# Nanobody recognition of a TetR-type protein

The target is an HTH tetR-type domain-containing protein from Actinomycetes.

Target sequence: MTDRLPHTLRSDARDNRERILDAARAVFAAEGLTVPMREIARRAGVGPATLYRRYPTKEMLVTEAFTDQMRACQSIVDEGLADPDPWHGFCLVIEKICELHARDRGFTAAFMSTFPHAMDFAAIRAYSLTSVAELARRAKDAGRLRPDFVLDDLILMLMANSGIHASSPAARVAASRRFAALTLQAFHTSPASSPLPPAPRLVPGVSTHRRNPTGETDG

Starting nanobody, numbered sequentially along the chain: QVQLQESGGGLVQAGGSLRLSCAASERLPRNSVVGWFRQGPGKEREFAAAIFWHPGITYYADSVKGRFTISRDNDKNTVYLQMNSLKPDDTAVYYCAAGDLFRIRIDSWRPEESYWGQGTQVTVSS

Folding the sequences together gives this model.
Amino acid sequence: MTDRLPHTLRSDARDNRERILDAARAVFAAEGLTVPMREIARRAGVGPATLYRRYPTKEMLVTEAFTDQMRACQSIVDEGLADPDPWHGFCLVIEKICELHARDRGFTAAFMSTFPHAMDFAAIRAYSLTSVAELARRAKDAGRLRPDFVLDDLILMLMANSGIHASSPAARVAASRRFAALTLQAFHTSPASSPLPPAPRLVPGVSTHRRNPTGETDG
Amino acid sequence: QVQLQESGGGLVQAGGSLRLSCAASERLPRNSVVGWFRQGPGKEREFAAAIFWHPGITYYADSVKGRFTISRDNDKNTVYLQMNSLKPDDTAVYYCAAGDLFRIRIDSWRPEESYWGQGTQVTVSS
């Protein structure tokens, strides 16, 4: 065991970071993203100045707190895109995304957030959403996904999924898996399907404030 | 390993235009971000513009917003920076960089998390 000053200081700094992130994730899961930064500092056992020095904004704290979940989301959507069966790939993504969000309810709140300066988080979210849109396009071309499916339906599904309450984390995950299965049956192409009501705008936008005329096309 | 090659730099009069190109030696991963940074004389390197390879979303530093346009050509594996209404303050070496969307921050690209070109000089005369 070493206690030299430089090593001790690096160890203490890492301990503070981990305490802050652990507290932030717990608070976000229980109470959502509106909890003041001062309260997060209190629960982490650090001063407010220490918290703000490491994370000058709540959006930076949220981004760092859910880095692992964002990478898991990337892996899930990439797995779906690599699946040679478009319907299976789409279903796999829906099932795994629902489970990911059921395991970490704070991540759903973060995913839906619209912080003014969350460009990194919003860009990662846009990657995931447009990847699901590509999966959906492939599944529609294969005749398996209902042609009126839109990304807002995915967001609606995630919002509903976050409302699942159960007696334990394991029970919540089990309920989420059943919900995903029911939802996938509803997304399946059916000749007898009635038209859906107009889709509300639910997909969080990052580019609405910063998109230029050429951002959607190659020059 | 991916290599980036900038081209299109040169001398231009204030108010003029110039188009920079950044060609990647290999197809970039779908989760790539390509950015342009610049370093003026005696100044630190600063962010100018970035494009997310997928889905093509763009970001700009306030100092170039409205004057610079970043775009990509998937078939040529190339990113372009169209620079209009150039000012003497735009004089700099312009660097192309690429990184992983899930590892970099748009406003801070660390060398260990990104690939950089050698740079191309842009000089804007009065």
């Amino acid at each position: 065991m070493t206690d030299r000053l430089p090593h001790t200081l690096r160890s203490d700094a890492r301990d503070n970071r981990e305490r802050i992130l652990d507290a932030a994730r717990a608070v976000f899961a229980a109470e959502g993203l509106t909890v003041p930064m001062r309260e997060i500092a209190r629960r982490a056992g650090v001063g407010p100045a220490t918290l703000y020095r490491r994370y000058p904004t709540k959006e930076m704290l949220v981004t760092e707190a859910f880095t692992d979940q964002m990478r898991a989301c990337q892996s899930i959507v990439d797995e779906g895109l690599a699946d040679p069966d478009p319907w299976h790939g789409f279903c796999l993504v829906i099932e795994k995304i629902c489970e990911l969000h059921a395991r970490d309810r704070g991540f759903t709140a973060a995913f839906m957030s619209t912080f003014p300066h969350a460009m990194d988080f919003a860009a990662i979210r846009a990657y995931s959403l447009t990847s699901v849109a590509e999966l959906a396009r492939r599944a529609k071309d294969a005749g398996r996904l209902r042609p009126d499916f839109v990304l807002d339906d995915l967001i609606l599904m995630l919002m509903a999924n976050s409302g699942i309450h159960a007696s334990s984390p394991a029970a919540r995950v089990a309920a989420s898996r059943r919900f995903a299965a029911l939802t996938l049956q509803a997304f399946h192409t059916s000749p007898a399907s009635s038209p859906l009501p107009p889709a509300p705008r639910l997909v969080p936008g990052v580019s609405t404030h910063r998109r230029n005329p050429t951002g959607e096309t190659d020059g | 390993q991916v290599q980036l090659q900038e081209s299109g730099g040169g001398l231009v009069q204030a108010g003029g235009s110039l188009r920079l190109s950044c060609a990647a030696s290999e197809r970039l991963p779908r989760n790539s971000v390509v950015g342009w940074f610049r370093q003026g004389p005696g100044k630190e390197r600063e962010f100018a513009a970035a494009i997310f390879w997928h889905p093509g979303i763009t970001y700009y530093a306030d100092s170039v917003k409205g004057r610079f346009t970043i775009s990509r050509d998937n078939d040529k594996n190339t990113v372009y920076l169209q620079m209009n209404s150039l000012k003497p303050d735009d004089t700099a070496v312009y660097y192309c960089a690429a990184g992983d969307l899930f590892r970099i921050r748009i406003d801070s690209w660390r060398p260990e998390e990104s690939y950089w070109g050698q740079g191309t000089q842009v000089t804007v005369s009065s």

All structures and binding effects described here are computed rather than measured.

## Asp107 to Thr

Replacing the nanobody's Asp107 with Thr, in CDR3, leaves predicted affinity essentially unchanged. The acid lies near the target's Asp120, whereas threonine makes no lasting contact. However, the pose shifts and brings the binder's Arg103 near the target's Arg71, perhaps trading one repulsion for another. The starting sequence remains the template, the best design so far.

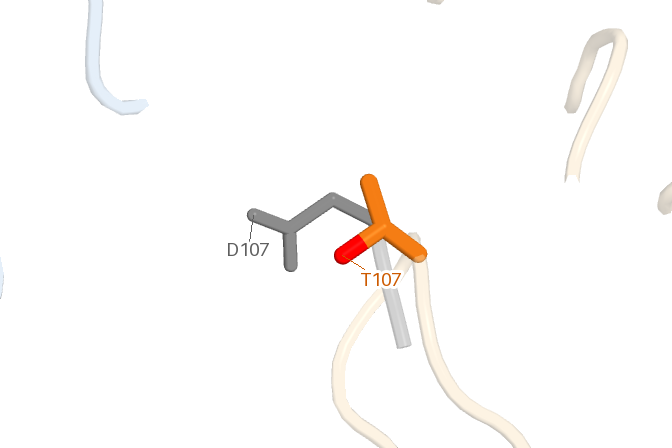
Asp107 to Thr, with the old side chain gray and the new one orange; target residues, blue in these close-ups, are too distant to appear. Dashes in these pictures mark polar contacts in a single prediction; some don't hold up in repeat predictions, and the text doesn't count them.

## Pro55 to Thr, Phe102 to Leu

Predicted affinity falls sharply with Pro55 to Thr in CDR2 and Phe102 to Leu in CDR3. In the template, the proline rests on the target's Ala126 and Thr130, while the phenylalanine spans Met70, Arg71, Gln74 and Ile124. The design yields no reliable pose, so neither replacement can be singled out.

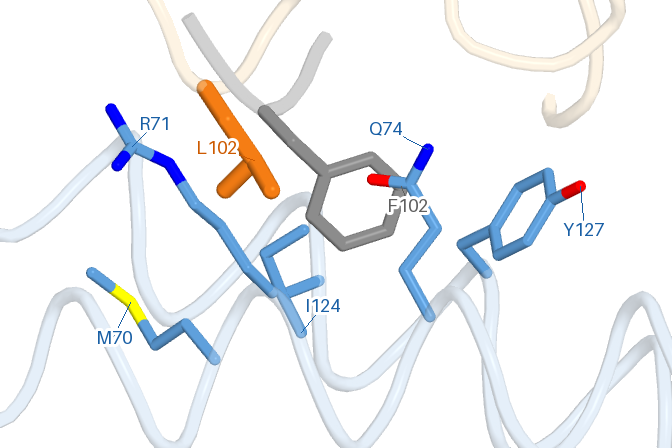
Phe102 to Leu, with target Met70, Arg71, Gln74, Ile124 and Tyr127.

## Phe52 to Leu, Ile57 to Met

Two CDR2 replacements, Phe52 to Leu and Ile57 to Met, give much higher predicted affinity. Leucine keeps the contact with the target's Ala123, and methionine packs against Ala126, which isoleucine only grazes. In the shifted pose, the binder's Tyr59 also reaches Ala123 and its Arg105 meets Asp120. A smaller side chain and a more flexible one may together seat the loop better on the helix. This design becomes the template.

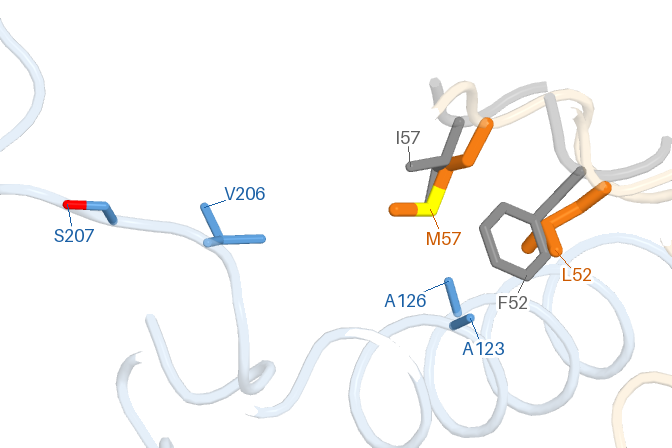
Phe52 to Leu and Ile57 to Met, with target Ala123, Ala126, Val206 and Ser207.

## Leu101 to Ile

Changing Leu101 to Ile in CDR3 lowers predicted affinity. Both isomers touch the target's Ala123 and Ile124, but only leucine reaches Tyr127. Isoleucine branches closer to the backbone, which probably suits this site less well despite its similar hydrophobicity.

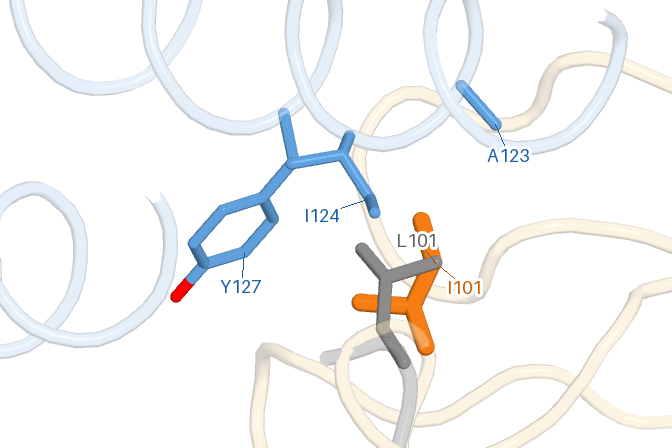
Leu101 to Ile, with target Ala123, Ile124 and Tyr127.

## Phe102 to Val, Arg105 to Tyr

With Phe102 to Val and Arg105 to Tyr, predicted affinity is lower. Valine retains the target's Met70 and Arg71 but loses Gln74, Ile124 and Tyr127. As the pose shifts, residue 105 leaves the target's Asp120 to pack on Met60 and Thr63 and hydrogen-bond to Glu64. These gains apparently cannot offset what the pair gives up.

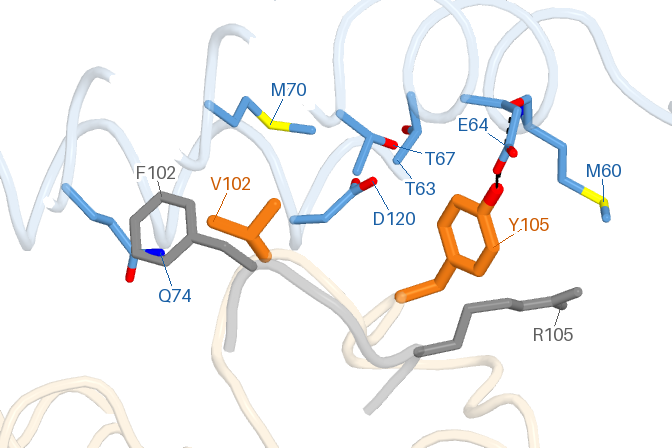
Phe102 to Val and Arg105 to Tyr, with target residues including Met60, Thr63, Glu64, Met70, Gln74 and Asp120.

## Leu101 to Ile, Arg105 to Tyr

Combining Leu101 to Ile with Arg105 to Tyr also reduces predicted affinity. Isoleucine again misses the target's Tyr127, while the new tyrosine packs against Asp120 as arginine does, though without a complementary charge. Since Ile101 is unfavorable alone, the tyrosine's own effect is uncertain.

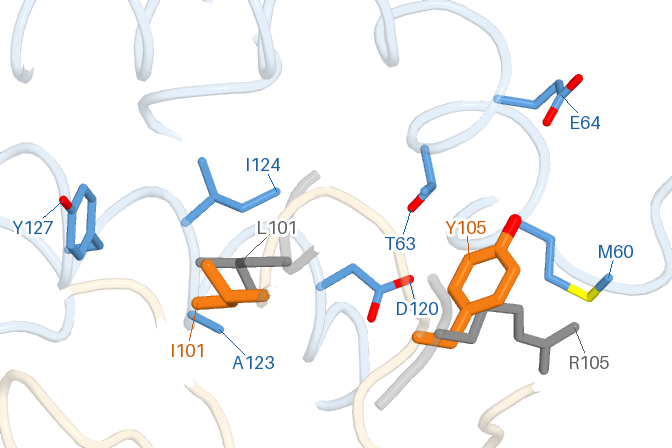
Leu101 to Ile and Arg105 to Tyr, with target residues including Asp120, Ala123, Ile124 and Tyr127.

## His54 to Ile, Phe102 to Leu

Predicted affinity holds about level for His54 to Ile in CDR2 with Phe102 to Leu. Isoleucine stays against the target's Tyr127 and replaces a hydrogen bond to Thr130 with packing. In a shifted pose, Leu102 touches only the target's Arg71 and Gln74. A nonpolar residue at 54 might compensate for that smaller footprint, but the effects are not separated. The template stands.

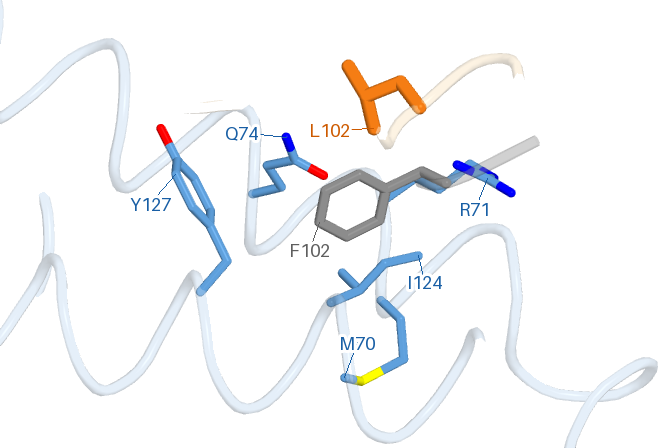
Phe102 to Leu, with target Met70, Arg71, Gln74, Ile124 and Tyr127.

## Arg30 to Tyr, Pro55 to Lys

Arg30 to Tyr in CDR1, together with Pro55 to Lys, makes predicted affinity much lower. The template's arginine lies against the target's Leu81 and Tyr127 and hydrogen-bonds to Ser131, while its compact proline sits on Ala126 and Thr130. Either new side chain could fit poorly, but without a dependable pose the cause stays open.

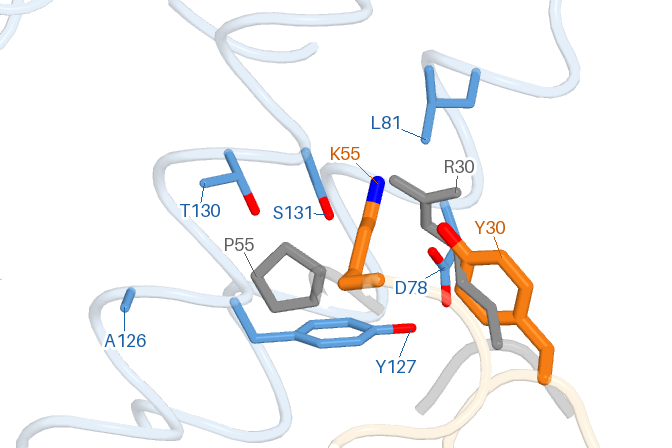
Arg30 to Tyr and Pro55 to Lys, with target Asp78, Leu81, Ala126, Tyr127, Thr130 and Ser131.

## Arg103 to Gln

Exchanging Arg103 for Gln in CDR3 makes no appreciable difference to predicted affinity, and it is not kept. Neutral glutamine removes a positive charge near the target's Arg71 and only brushes that residue. The repulsion may be weak, or its relief may be offset as the binder's Tyr59 leaves Ala123.

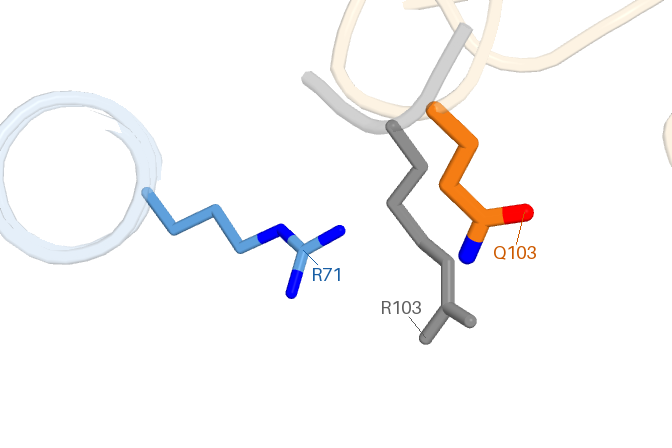
Arg103 to Gln, with target Arg71.

## Arg30 to Asn, Leu101 to Gly

A large drop in predicted affinity follows Arg30 to Asn with Leu101 to Gly, and no credible pose emerges. Both original side chains pack against the target's Tyr127, and the leucine also covers Ala123 and Ile124. Shortening one and removing the other plausibly strips this helix of support from two loops at once.

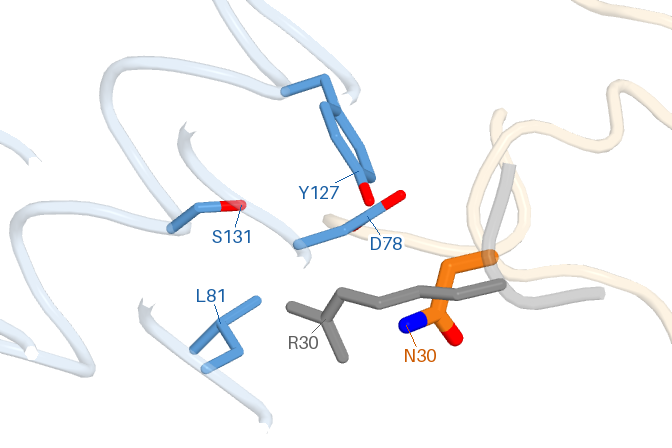
Arg30 to Asn, with target Asp78, Leu81, Tyr127 and Ser131.

## Pro55 to Thr

On its own, Pro55 to Thr gives lower predicted affinity. Threonine keeps the target's Ala126 but loses Thr130, and the binder's Arg30 parts from Leu81. The lost packing, or the loss of proline's backbone restraint, may matter when nothing else in the loop compensates.

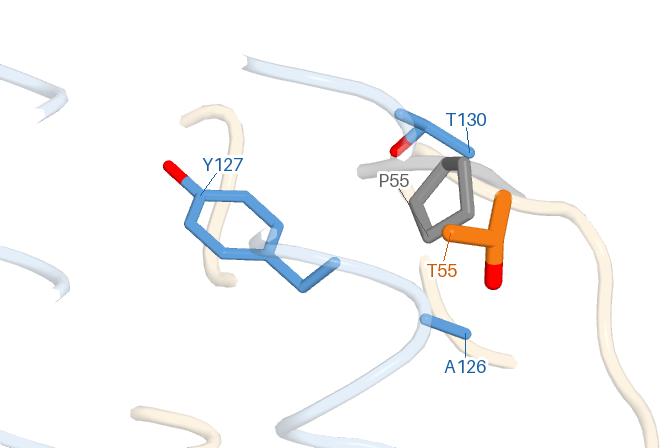
Pro55 to Thr, with target Ala126, Tyr127 and Thr130.

## Phe102 to Leu, Ile106 to Leu

Predicted affinity declines with the CDR3 replacements Phe102 to Leu and Ile106 to Leu. Leu102 misses the target's Met70 and Tyr127. Leu106 preserves the contact with Met119 and the backbone hydrogen bond to Asp120, but no longer packs against that aspartate. Although both replacements are conservative, each covers less of the target, a likely reason for the decline.

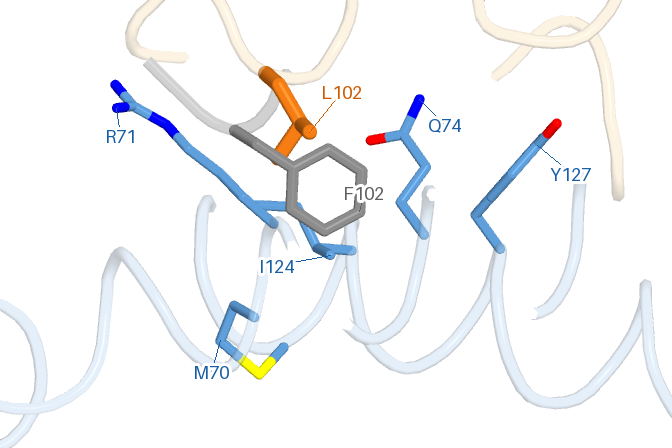
Phe102 to Leu, with target Met70, Arg71, Gln74, Ile124 and Tyr127.

## Arg103 to His, Ile106 to Glu

Pairing Arg103 to His with Ile106 to Glu lowers predicted affinity. Neither new residue holds a stable contact, so position 106 loses its packing on the target's Met119 and Asp120 and its backbone hydrogen bond. An acid is probably unwelcome beside Asp120. The shifted pose gains a salt bridge from the binder's Arg105 to Glu64, but separates its Phe102 from Tyr127.

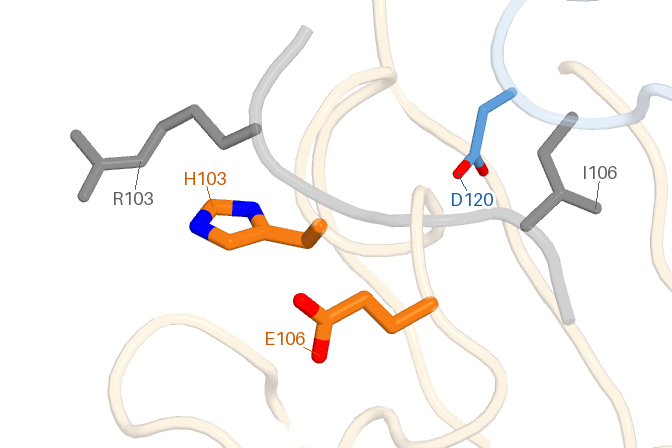
Arg103 to His and Ile106 to Glu, with target Asp120 and the old binder laid onto the new pose.

## His54 to Phe, Pro55 to Asn

His54 to Phe with Pro55 to Asn raises predicted affinity. Phenylalanine gives up the hydrogen bond to the target's Thr130 but packs across Ala126, Tyr127 and Thr130, while asparagine only skims Ala126. The larger nonpolar ring seems to take over the surface that proline covered, although neither replacement is tested alone. The binder's Met57 leaves Ala126, and its Asp107 gains contact with Met119. Both replacements enter the template.

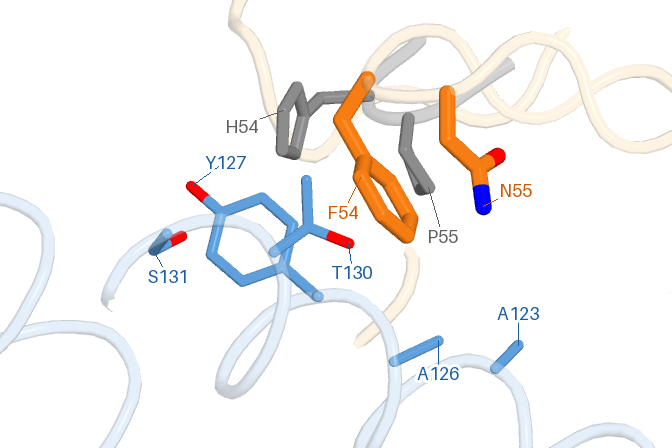
His54 to Phe and Pro55 to Asn, with target Ala123, Ala126, Tyr127, Thr130 and Ser131.

## Tyr59 to Met

Predicted affinity is lower when Tyr59 in CDR2 becomes Met. Either residue packs on the target's Met119, and the shifted pose even adds a salt bridge from the binder's Arg105 to Asp120. The contacts do not explain the loss, though a flat ring may support Met119 better than a flexible chain.

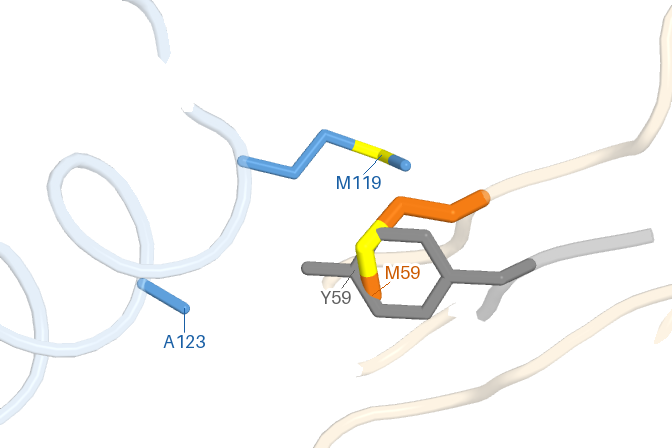
Tyr59 to Met, with target Met119 and Ala123.

## Ile106 to Phe, Asp107 to Asn

Ile106 to Phe with Asp107 to Asn leaves predicted affinity roughly where it is. Phenylalanine preserves the packing on the target's Met119 and Asp120 and the backbone hydrogen bond, while asparagine loses Met119. As the pose shifts, the binder's Arg105 engages Thr63, Glu64 and Thr67, but its Arg30 loses hydrogen bonds to Tyr127 and Ser131. Gains and losses appear to cancel, and the template is retained.

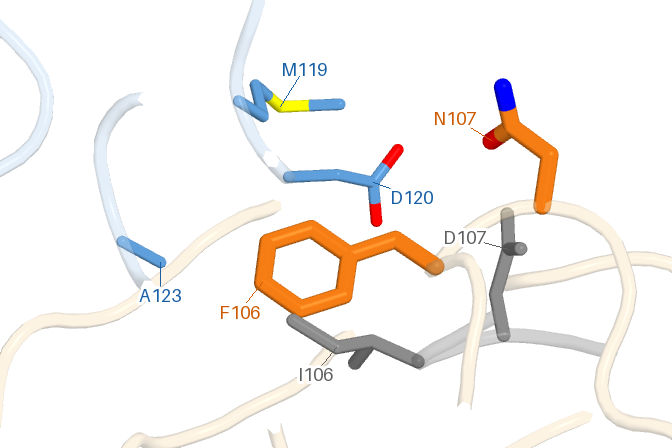
Ile106 to Phe and Asp107 to Asn, with target Met119, Asp120 and Ala123.

## Asp107 to Thr with the altered CDR2

On the current template, Asp107 to Thr gives higher predicted affinity and is kept. Threonine maintains packing on the target's Met119 while removing a negative charge from the neighborhood of Asp120. The binder's Arg105 gains a salt bridge to Glu64, although its Arg30 loses hydrogen bonds to Tyr127 and Ser131. In the starting design this replacement is neutral and makes no steady contact, so its value seems to depend on how CDR2 seats the nanobody.

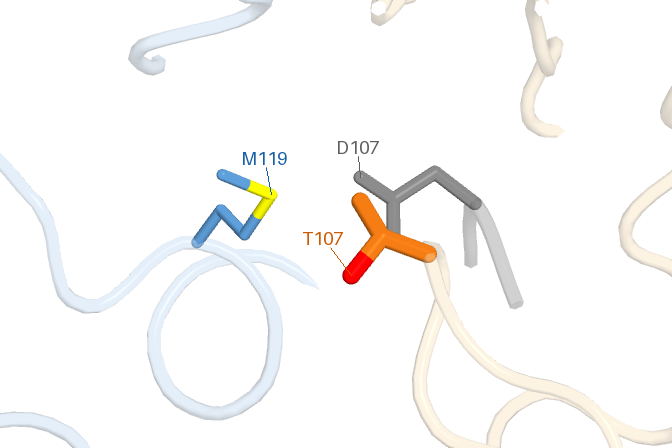
Asp107 to Thr, with target Met119.

## What the target wants from a binder

The best design carries Phe52 to Leu, His54 to Phe, Pro55 to Asn, Ile57 to Met and Asp107 to Thr. Its interface is modelled with confidence, and its predicted affinity is much higher than that of the starting nanobody.

Final sequence: QVQLQESGGGLVQAGGSLRLSCAASERLPRNSVVGWFRQGPGKEREFAAAILWFNGMTYYADSVKGRFTISRDNDKNTVYLQMNSLKPDDTAVYYCAAGDLFRIRITSWRPEESYWGQGTQVTVSS

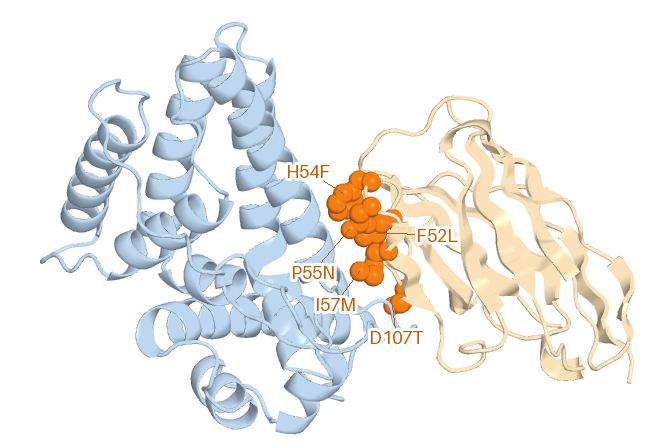
The final complex, with the target pale blue, the binder pale orange and the side chains that differ from the start as orange spheres.

The predictions favor broad nonpolar coverage of the target's helical surface from Met119 to Thr130. In the binder's CDR2, this means Leu52 against Ala123, Phe54 across Ala126, Tyr127 and Thr130, and aromatic Tyr59 on Met119. Met57 and Asn55 are supported only alongside their partner replacements.

In CDR3, the predictions favor Leu101 against the target's Ala123, Ile124 and Tyr127, and Phe102 bridging from Met70, Arg71 and Gln74 to Ile124 and Tyr127. Binder position 106 suits a hydrophobic residue, Ile or possibly Phe, with its backbone hydrogen-bonded to Asp120. Arg105 complements the target's acidic Glu64 and Asp120, and neutral Thr107 fits beside Met119. In CDR1, Arg30 and Asn31 rest on Tyr127, though Arg30 is never varied alone.

The predictions argue against Ile at binder position 101, Met at 59 and a lone Thr at 55. Less directly, they discourage smaller side chains at 101 or 102 and an acid at 106. A new salt bridge or hydrogen bond is not expected to be enough where packing is lost.